Antibody recognition of a winged helix-turn-helix protein

The target is a winged helix-turn-helix domain-containing protein from Betaproteobacteria.

Target sequence: MTAQNQFDPSDTTKGRQRATLYTDLRKGTVSTIHAREVLGIMSPAARIMELRRQGHKIVTRAARVVDAAGVSHRSAIYELIVGAA

Starting antibody Fv, numbered sequentially along each chain: VH: EVQLVESGAEVKKPGASVKVSCKASGYNFERQQMHWVRQAPGQRLEWMGWIYIIYDYAKYSQKFQDRVTITRDTSASTAYMELSSLRSEDTAIYYCARNGSSDDDGELVIQADFFAYWGQGTLVTVSS VL: QSALTQPASVSGSPGQSITISCTGTSSDDYSVYDVSWFQQHPGKAPKLMLYDFDERPSGVSSRFSGSKSGNTASLTISGLQAEDEADYYCSSDYSNTTVVFGGGTKLTVL

Co-folded model of the target and the binder:
Amino acid sequence: MTAQNQFDPSDTTKGRQRATLYTDLRKGTVSTIHAREVLGIMSPAARIMELRRQGHKIVTRAARVVDAAGVSHRSAIYELIVGAA
Amino acid sequence: EVQLVESGAEVKKPGASVKVSCKASGYNFERQQMHWVRQAPGQRLEWMGWIYIIYDYAKYSQKFQDRVTITRDTSASTAYMELSSLRSEDTAIYYCARNGSSDDDGELVIQADFFAYWGQGTLVTVSS
Amino acid sequence: QSALTQPASVSGSPGQSITISCTGTSSDDYSVYDVSWFQQHPGKAPKLMLYDFDERPSGVSSRFSGSKSGNTASLTISGLQAEDEADYYCSSDYSNTTVVFGGGTKLTVL
């Protein structure tokens, strides 16, 4: 490892998680279940909070969604507002 | 007590515009959303759009997006819907409606009860 | 119009139960989300009776209940009363981005 912070993968992992989440948010809404099961992001709410701090306008909605096991859950659904005035 | 008070009835000619206001009271106006729904005589309800008040960002039904503008004035706790290029088939009662509750701990979580509160309705008549 | 189908009318006698269906039309994975039910008496604004399929707002009688099965949501009214005679609409938030209403169901209490 170089002189930078070595072997703190949570820092690089959080940055990659935010980038992945942002990419999907630009395509459409992202549910908490999708973020966990497909994107591998275990704490989507924390990443959304960090994206909001960076100035992104993100709406959270409560909705009922179906997980990979076919079970219905109340979950958060995130929507990025793009192109807003 | 949550109240939504809409502006009075309007009579318009084809080709004109109308702007309906919805004055809200009894809650934190910025923390909620506002929807606009219309109903022509004897017809179903039609969703026109909504506005995320805190972001001043409106989303519109595909049917109306070319003619409708939804805005708000937070200092007056008032939302507005303007419909342009009016036709006789735009004769309808226009309602504002508010979602039930959102999480107020900084998450802006909008609950599924989108239409918990309704204004009294504004009749807009379009005739030549 | 949109992808929510309701029967045009239903009827029942006082004291009976009735059910009104609301079915999403699927051409491509259109799932009904956040189905709500509204009661509308003539000349009045709609009143929210149920949201999120089966949640009752404060002040709504427990005679109104909801369910879902597949792409169909249902409103059940038990112990029918004369004042239940009204139009009933369902709504859904397709893809969590737009709202559509069903065509409405006229309930007659005979």
């Amino acid at each position: 490892m170089t002189a930078q912070n070595q072997f703190d993968p949570s820092d690089t992992t959080k940055g990659r998680q935010r980038a992945t989440l942002y990419t999907d948010l630009r395509k459409g809404t992202v549910s908490t279940i999708h973020a966990r099961e497909v994107l591998g992001i275990m704490s989507p709410a924390a990443r959304i909070m960090e994206l909001r701090r960076q100035g992104h306008k993100i709406v959270t909605r409560a909705a009922r969604v179906v997980d990979a096991a076919g079970v219905s859950h109340r979950s958060a659904i995130y929507e990025l507002i793009v192109g807003a005035a | 007590e949550v109240q939504l008070v809409e502006s009075g009835a309007e009579v318009k000619k084809p080709g004109a515009s109308v702007k309906v206001s919805c004055k809200a009271s009894g809650y934190n106006f910025e923390r909620q959303q506002m929807h606009w729904v219309r109903q022509a005589p004897g017809q179903r309800l039609e969703w026109m759009g909504w506005i995320y008040i805190i972001y001043d960002y409106a989303k519109y039904s595909q049917k109306f997006q070319d003619r409708v503008t939804i805005t708000r004035d937070t200092s007056a706790s008032t939302a507005y819907m303007e419909l342009s290029s009016l036709r006789s088939e735009d004769t309808a009662i226009y309602y504002c409606a508010r979602n039930g509750s959102s999480d107020d701990d900084g998450e802006l979580v909008i609950q599924a009860d989108f239409f918990a509160y309704w204004g009294q309705g504004t009749l807009v008549t379009v005739s030549s | 119009q949109s992808a929510l189908t309701q029967p045009a009318s239903v009827s029942g006698s006082p004291g009976q139960s009735i059910t009104i269906s609301c079915t999403g039309t699927s051409s491509d994975d259109y799932s009904v989300y956040d189905v709500s039910w509204f009661q509308q008496h003539p000349g009045k604004a709609p009143k929210l009776m149920l949201y999120d399929f089966d949640e009752r707002p404060s002040g709504v009688s427990s005679r109104f209940s909801g369910s879902k099965s597949g792409n169909t949501a249902s409103l059940t009214i038990s112990g029918l009363q004369a004042e239940d005679e009204a139009d009933y609409y369902c709504s859904s938030d397709y893809s969590n981005t737009t709202v559509v209403f069903g065509g409405g169901t006229k309930l007659t209490v005979l």

Every structure and binding outcome described here comes from computational prediction rather than measurement.

Design 1. With the starting antibody as the template, heavy Tyr57Leu replaces a CDR-H2 ring that rests against target Ile81. The mutation is expected to reduce affinity. No reliable binding pose emerges, but the result suggests that hydrophobicity alone cannot stand in for this tyrosine.

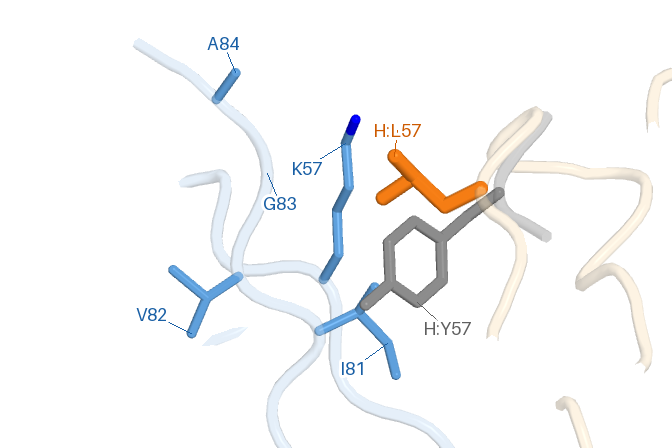
Heavy Tyr57Leu near target Lys57 and Ile81, with the old side chain gray, the new one orange and target residues blue. Throughout, dashed lines are the polar contacts of just the one model drawn; some don't hold up in repeat predictions, and the text doesn't count them.

Design 2. Heavy Tyr55His, heavy Ala112Leu and light Asp54Thr come together. Heavy Tyr55 covers target Lys57, Ile58, Val59 and Ile81, heavy Ala112 grazes target Ala62, and light Asp54 has no stable contact. Reduced affinity is expected, and the complex cannot be modelled confidently. The smaller, more polar histidine may cover the patch poorly, although no single mutation can be blamed.

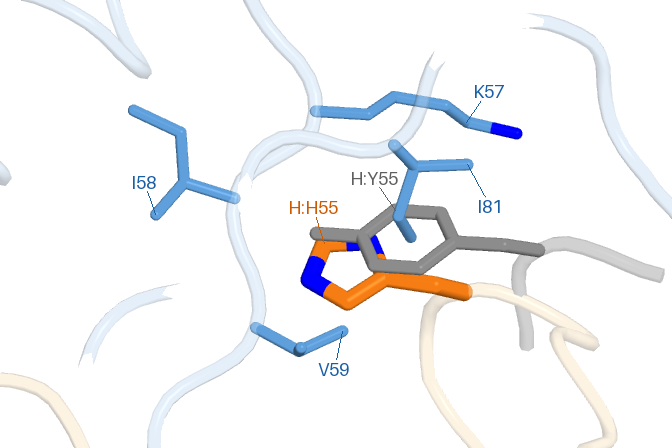
Heavy Tyr55His beside target Lys57, Ile58, Val59 and Ile81.

Design 3. Light Asp34Trp replaces a small CDR-L1 acid that lies against target Ala63. This is expected to enhance affinity, and the design becomes the template. The tryptophan spans target Ala62, Ala63, Arg64 and Arg74, while heavy Leu108 gains a backbone-to-backbone hydrogen bond with target Thr60. The broad indole probably suits a surface of alanine methyl groups and long arginine side chains.

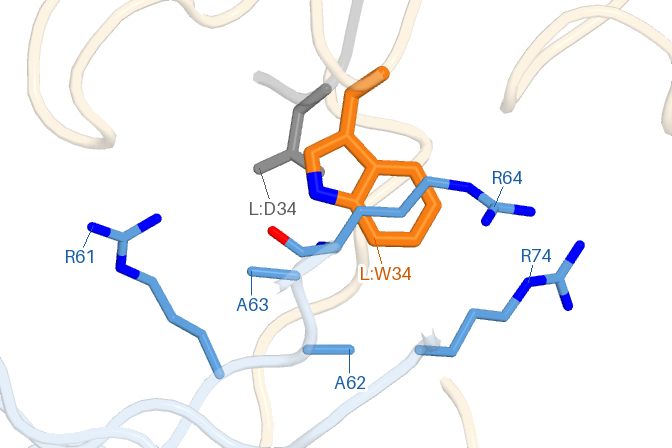
Light Asp34Trp with target Ala62, Ala63, Arg64 and Arg74.

Design 4. Light Asn96Glu alters a CDR-L3 residue whose backbone hydrogen-bonds to target Arg61. The change is expected to reduce affinity and leaves the pose uncertain. A nearby arginine does not guarantee a salt bridge, and the longer, charged side chain may fit poorly.

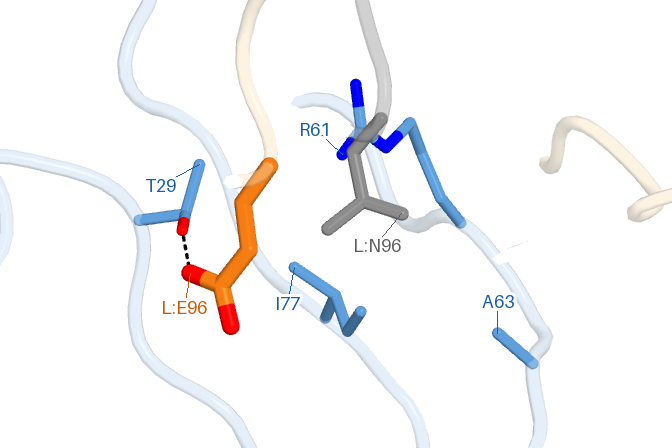
Light Asn96Glu near target Arg61, Ala63 and Ile77.

Design 5. Heavy Tyr55Trp enlarges the ring that covers target Lys57, Ile58, Val59 and Ile81 and, in this template, hydrogen-bonds to the Ile58 backbone. A reduction in affinity is expected. Without a dependable pose the cause is conjecture, but tryptophan both changes the ring's shape and lacks the hydroxyl.

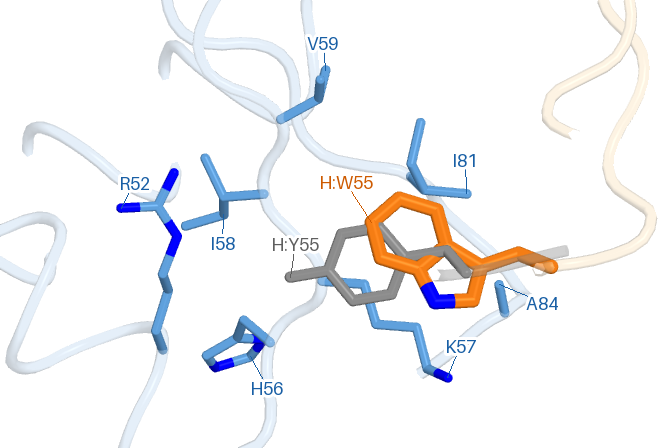
Heavy Tyr55Trp with target Lys57, Ile58, Val59 and Ile81.

Design 6. Heavy Ala112Asp is combined with light Tyr30Asn and light Trp34Phe. The alanine brushes target Ala62, the tyrosine has no consistent partner, and the tryptophan spans target Ala62 to Arg64 and Arg74. Together the mutations are expected to reduce affinity, and no clear binding mode is found. A smaller ring or an acid beside a nonpolar residue could each be costly, but their effects are not separated.

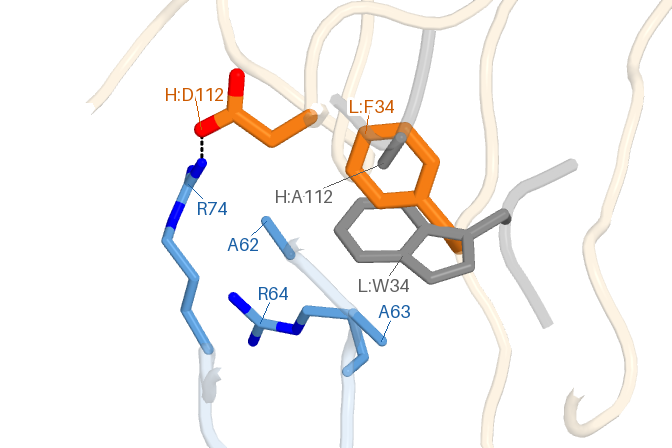
Light Trp34Phe and heavy Ala112Asp with target Ala62, Ala63, Arg64 and Arg74.

Design 7. Light Asp52Ser removes a CDR-L2 carboxylate that lies against target Arg64 and forms salt bridges with it and Arg74. The design is expected to have reduced affinity. Its pose is unresolved, but the likely cause is that neutral serine cannot balance the arginines' charge.

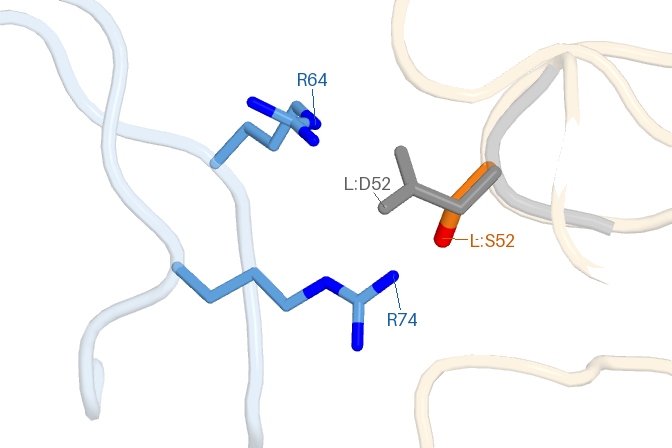
Light Asp52Ser, laid onto the template's pose, with target Arg64 and Arg74.

Design 8. Heavy Val109Ser changes a CDR-H3 residue in marginal contact with target Thr60. It is expected to reduce affinity. The serine finds no lasting contact and the pose shifts. Heavy Tyr52 loses target Glu79 and Ile81, and heavy Leu108 loses its backbone bond to target Thr60. Heavy Tyr57 gains target Val59 and Glu79, but heavy Lys59 approaches the like-charged target Arg61. The branched valine may therefore help hold the loop in position.

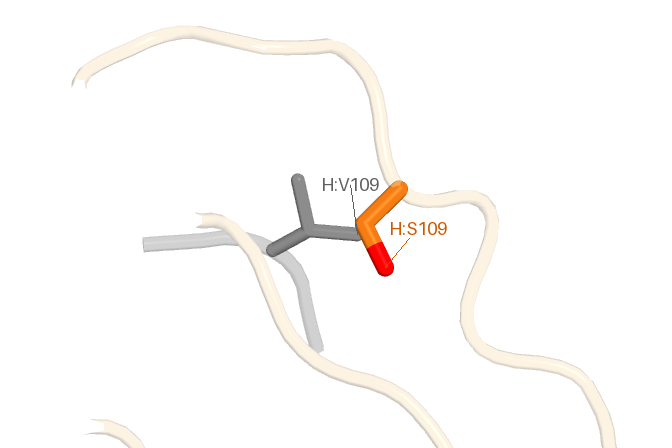
Heavy Val109Ser, with the template laid onto the new pose and no target residue near enough to draw.

Design 9. Heavy Tyr52Asn replaces a CDR-H2 ring that contacts target Val59, Glu79 and Ile81 and hydrogen-bonds to Glu79. This is expected to reduce affinity greatly, and the antibody cannot be placed reliably. Asparagine can form hydrogen bonds, but probably lacks the necessary reach and aromatic surface.

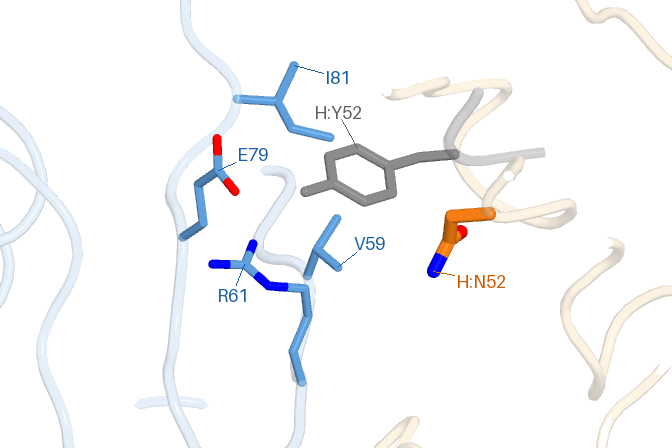
Heavy Tyr52Asn with target Val59, Arg61, Glu79 and Ile81.

Design 10. Heavy Tyr55Arg exchanges the ring lying across target Lys57 to Val59 and Ile81 for a flexible cation. Sharply reduced affinity is expected, with no trustworthy pose. Arginine plausibly sacrifices ring packing while bringing positive charge close to target Lys57.

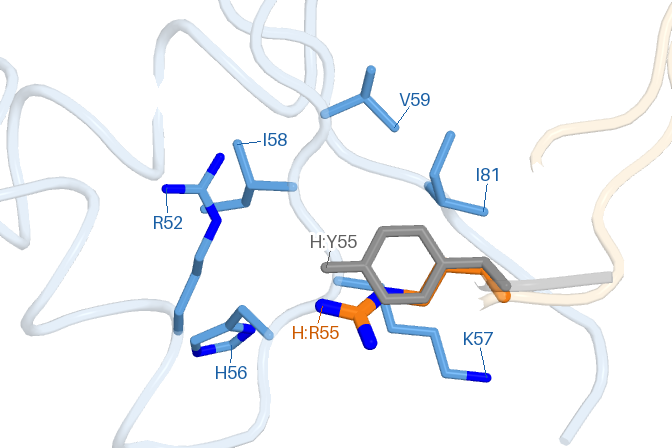
Heavy Tyr55Arg, laid onto the template's pose, with target Lys57, Ile58, Val59 and Ile81.

Design 11. Light Asp52Glu lengthens the acid paired with target Arg64 and Arg74. The extra methylene is expected to reduce affinity. Glutamate keeps the Arg74 salt bridge but meets Arg64 through packing and its own backbone, while light Asp54 and Glu55 pair with that arginine instead. Light Trp34 loses target Arg64, and light Asn96 loses its bond to target Arg61. The new salt bridges apparently do not repay this disturbance.

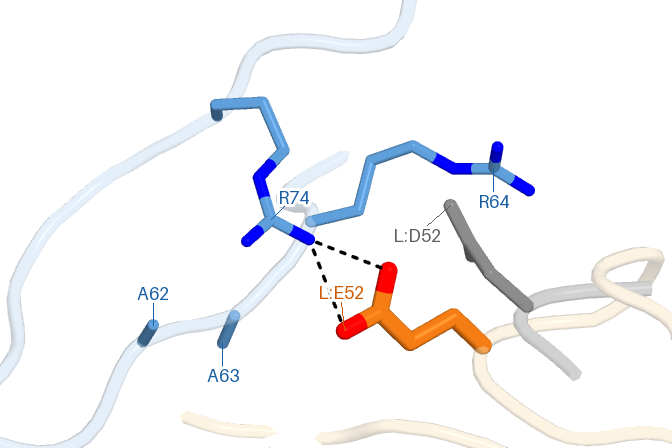
Light Asp52Glu beside target Arg64 and Arg74.

Design 12. Heavy Glu107Tyr, Leu108Pro and Ala112Leu all fall in CDR-H3. The glutamate skims target Arg52 and Thr60, the original leucine shares a backbone hydrogen bond with Thr60, and the alanine grazes target Ala62. The combination is expected to enhance affinity and becomes the template. Heavy Tyr107 lies against target Arg52, the proline just reaches target Thr60, and heavy Leu112 has no stable contact. Heavy Val109 gains packing against target Thr60, as does light Asp52 against target Arg74. Ring contact with arginine and a stiffer loop may both contribute, though neither is isolated.

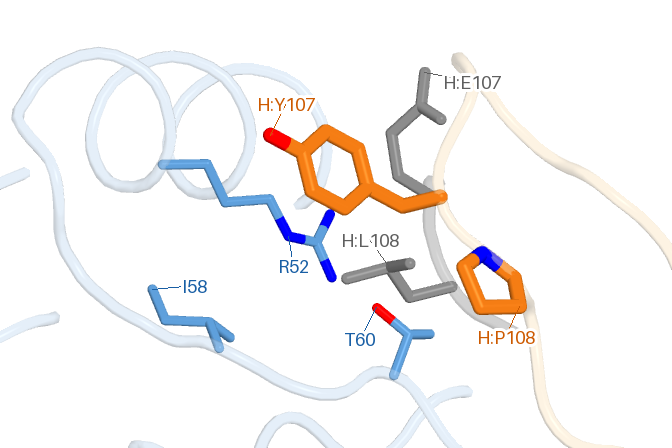
Heavy Glu107Tyr and Leu108Pro with target Arg52, Ile58 and Thr60.

Design 13. Heavy Asp56Gly and Asp105Asn accompany light Asn96Ser. Heavy Asp56 has no regular partner, heavy Asp105 rests on target Met49, and the light Asn96 backbone bonds to target Arg61. A large reduction in affinity is expected. Those contacts all persist, although heavy Ile110 loses its packing against target Arg61. The contacts do little to explain so large an effect.

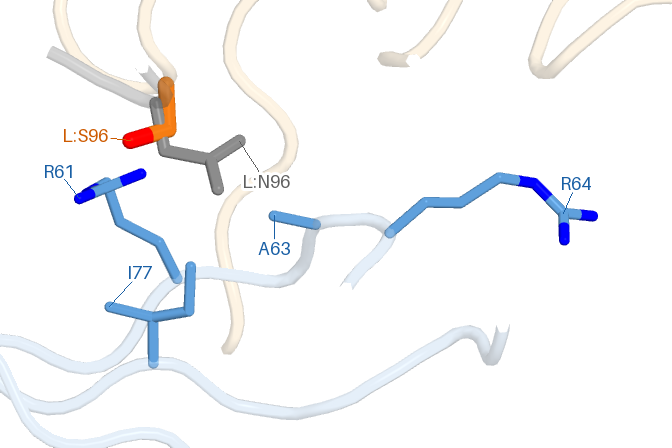
Light Asn96Ser with target Arg61, Ala63, Arg64 and Ile77.

Design 14. Heavy Ala116Glu adds an acid at a CDR-H3 position that does not engage the target. Enhanced affinity is expected, so this design becomes the template. The glutamate makes no persistent contact either, and light Asp52 loses its salt bridge to target Arg64 and its packing against Arg74. These contacts do not explain the gain.

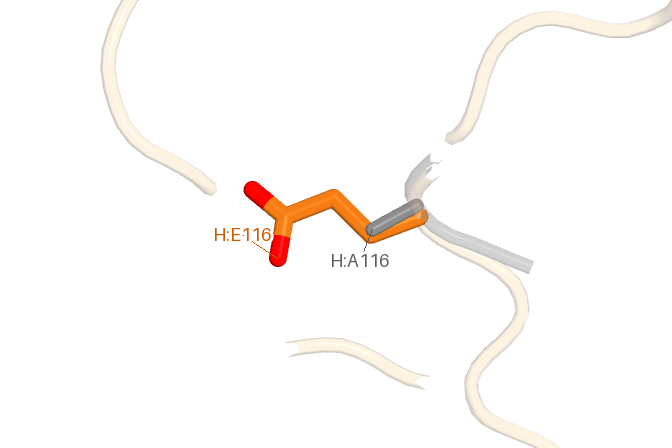
Heavy Ala116Glu, with the previous template laid onto the new pose and no target residue near enough to draw.

Design 15. Heavy Tyr52Ile, Tyr57Thr and Asp104Ser are introduced together. Heavy Tyr52 touches target Val59 and bonds to the Thr60 backbone. Heavy Tyr57 covers target Val59, Glu79 and Ile81 and bonds to Glu79, while heavy Asp104 pairs with target Arg52 and bonds to Thr60. The mutations are expected to reduce affinity severely, and no credible pose remains. Losing two rings and a charge probably strips away both packing and polar bonds, in unknown proportions.

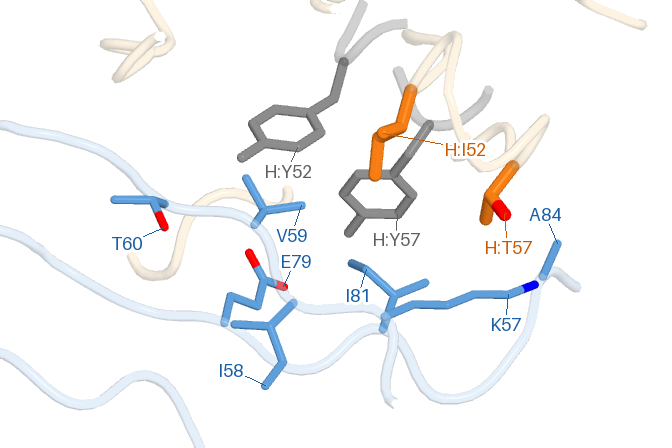
Heavy Tyr52Ile and Tyr57Thr with target Val59, Thr60, Glu79 and Ile81.

Design 14 is the best overall, carrying light Asp34Trp and heavy Glu107Tyr, Leu108Pro, Ala112Leu and Ala116Glu. Together these are expected to enhance affinity greatly over the start, with moderate confidence in the predicted interface.

Final sequence: VH: EVQLVESGAEVKKPGASVKVSCKASGYNFERQQMHWVRQAPGQRLEWMGWIYIIYDYAKYSQKFQDRVTITRDTSASTAYMELSSLRSEDTAIYYCARNGSSDDDGYPVIQLDFFEYWGQGTLVTVSS VL: QSALTQPASVSGSPGQSITISCTGTSSDDYSVYWVSWFQQHPGKAPKLMLYDFDERPSGVSSRFSGSKSGNTASLTISGLQAEDEADYYCSSDYSNTTVVFGGGTKLTVL

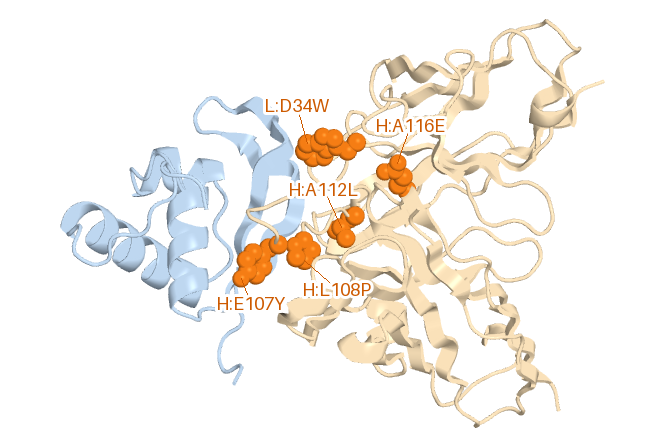
The final complex, with the target pale blue, the antibody pale orange and side chains that differ from the start as orange spheres.

The predictions favor tyrosines at heavy 52, 55 and 57, where rings cover the patch around target Val59 and Ile81 and supply hydrogen bonds. They also favor tryptophan at light 34, against target Ala63, Arg64 and Arg74, and the short acid aspartate at light 52, paired with target Arg74. Further modelled salt bridges join heavy Lys59, Asp104 and Asp113 to target Glu79, Arg52 and Arg74, respectively.

In CDR-H3, the heavy Ile110 backbone bonds to the target strand at Thr60 and Ala62. Around it, the predictions favor heavy Val109, the heavy Tyr107, Pro108 and Leu112 combination, and heavy Glu116, whose benefit is unexplained. They disfavor nonaromatic replacements for the CDR-H2 tyrosines, histidine or tryptophan at heavy 55, serine at heavy 109, glutamate at light 96, and neutralizing or lengthening light Asp52.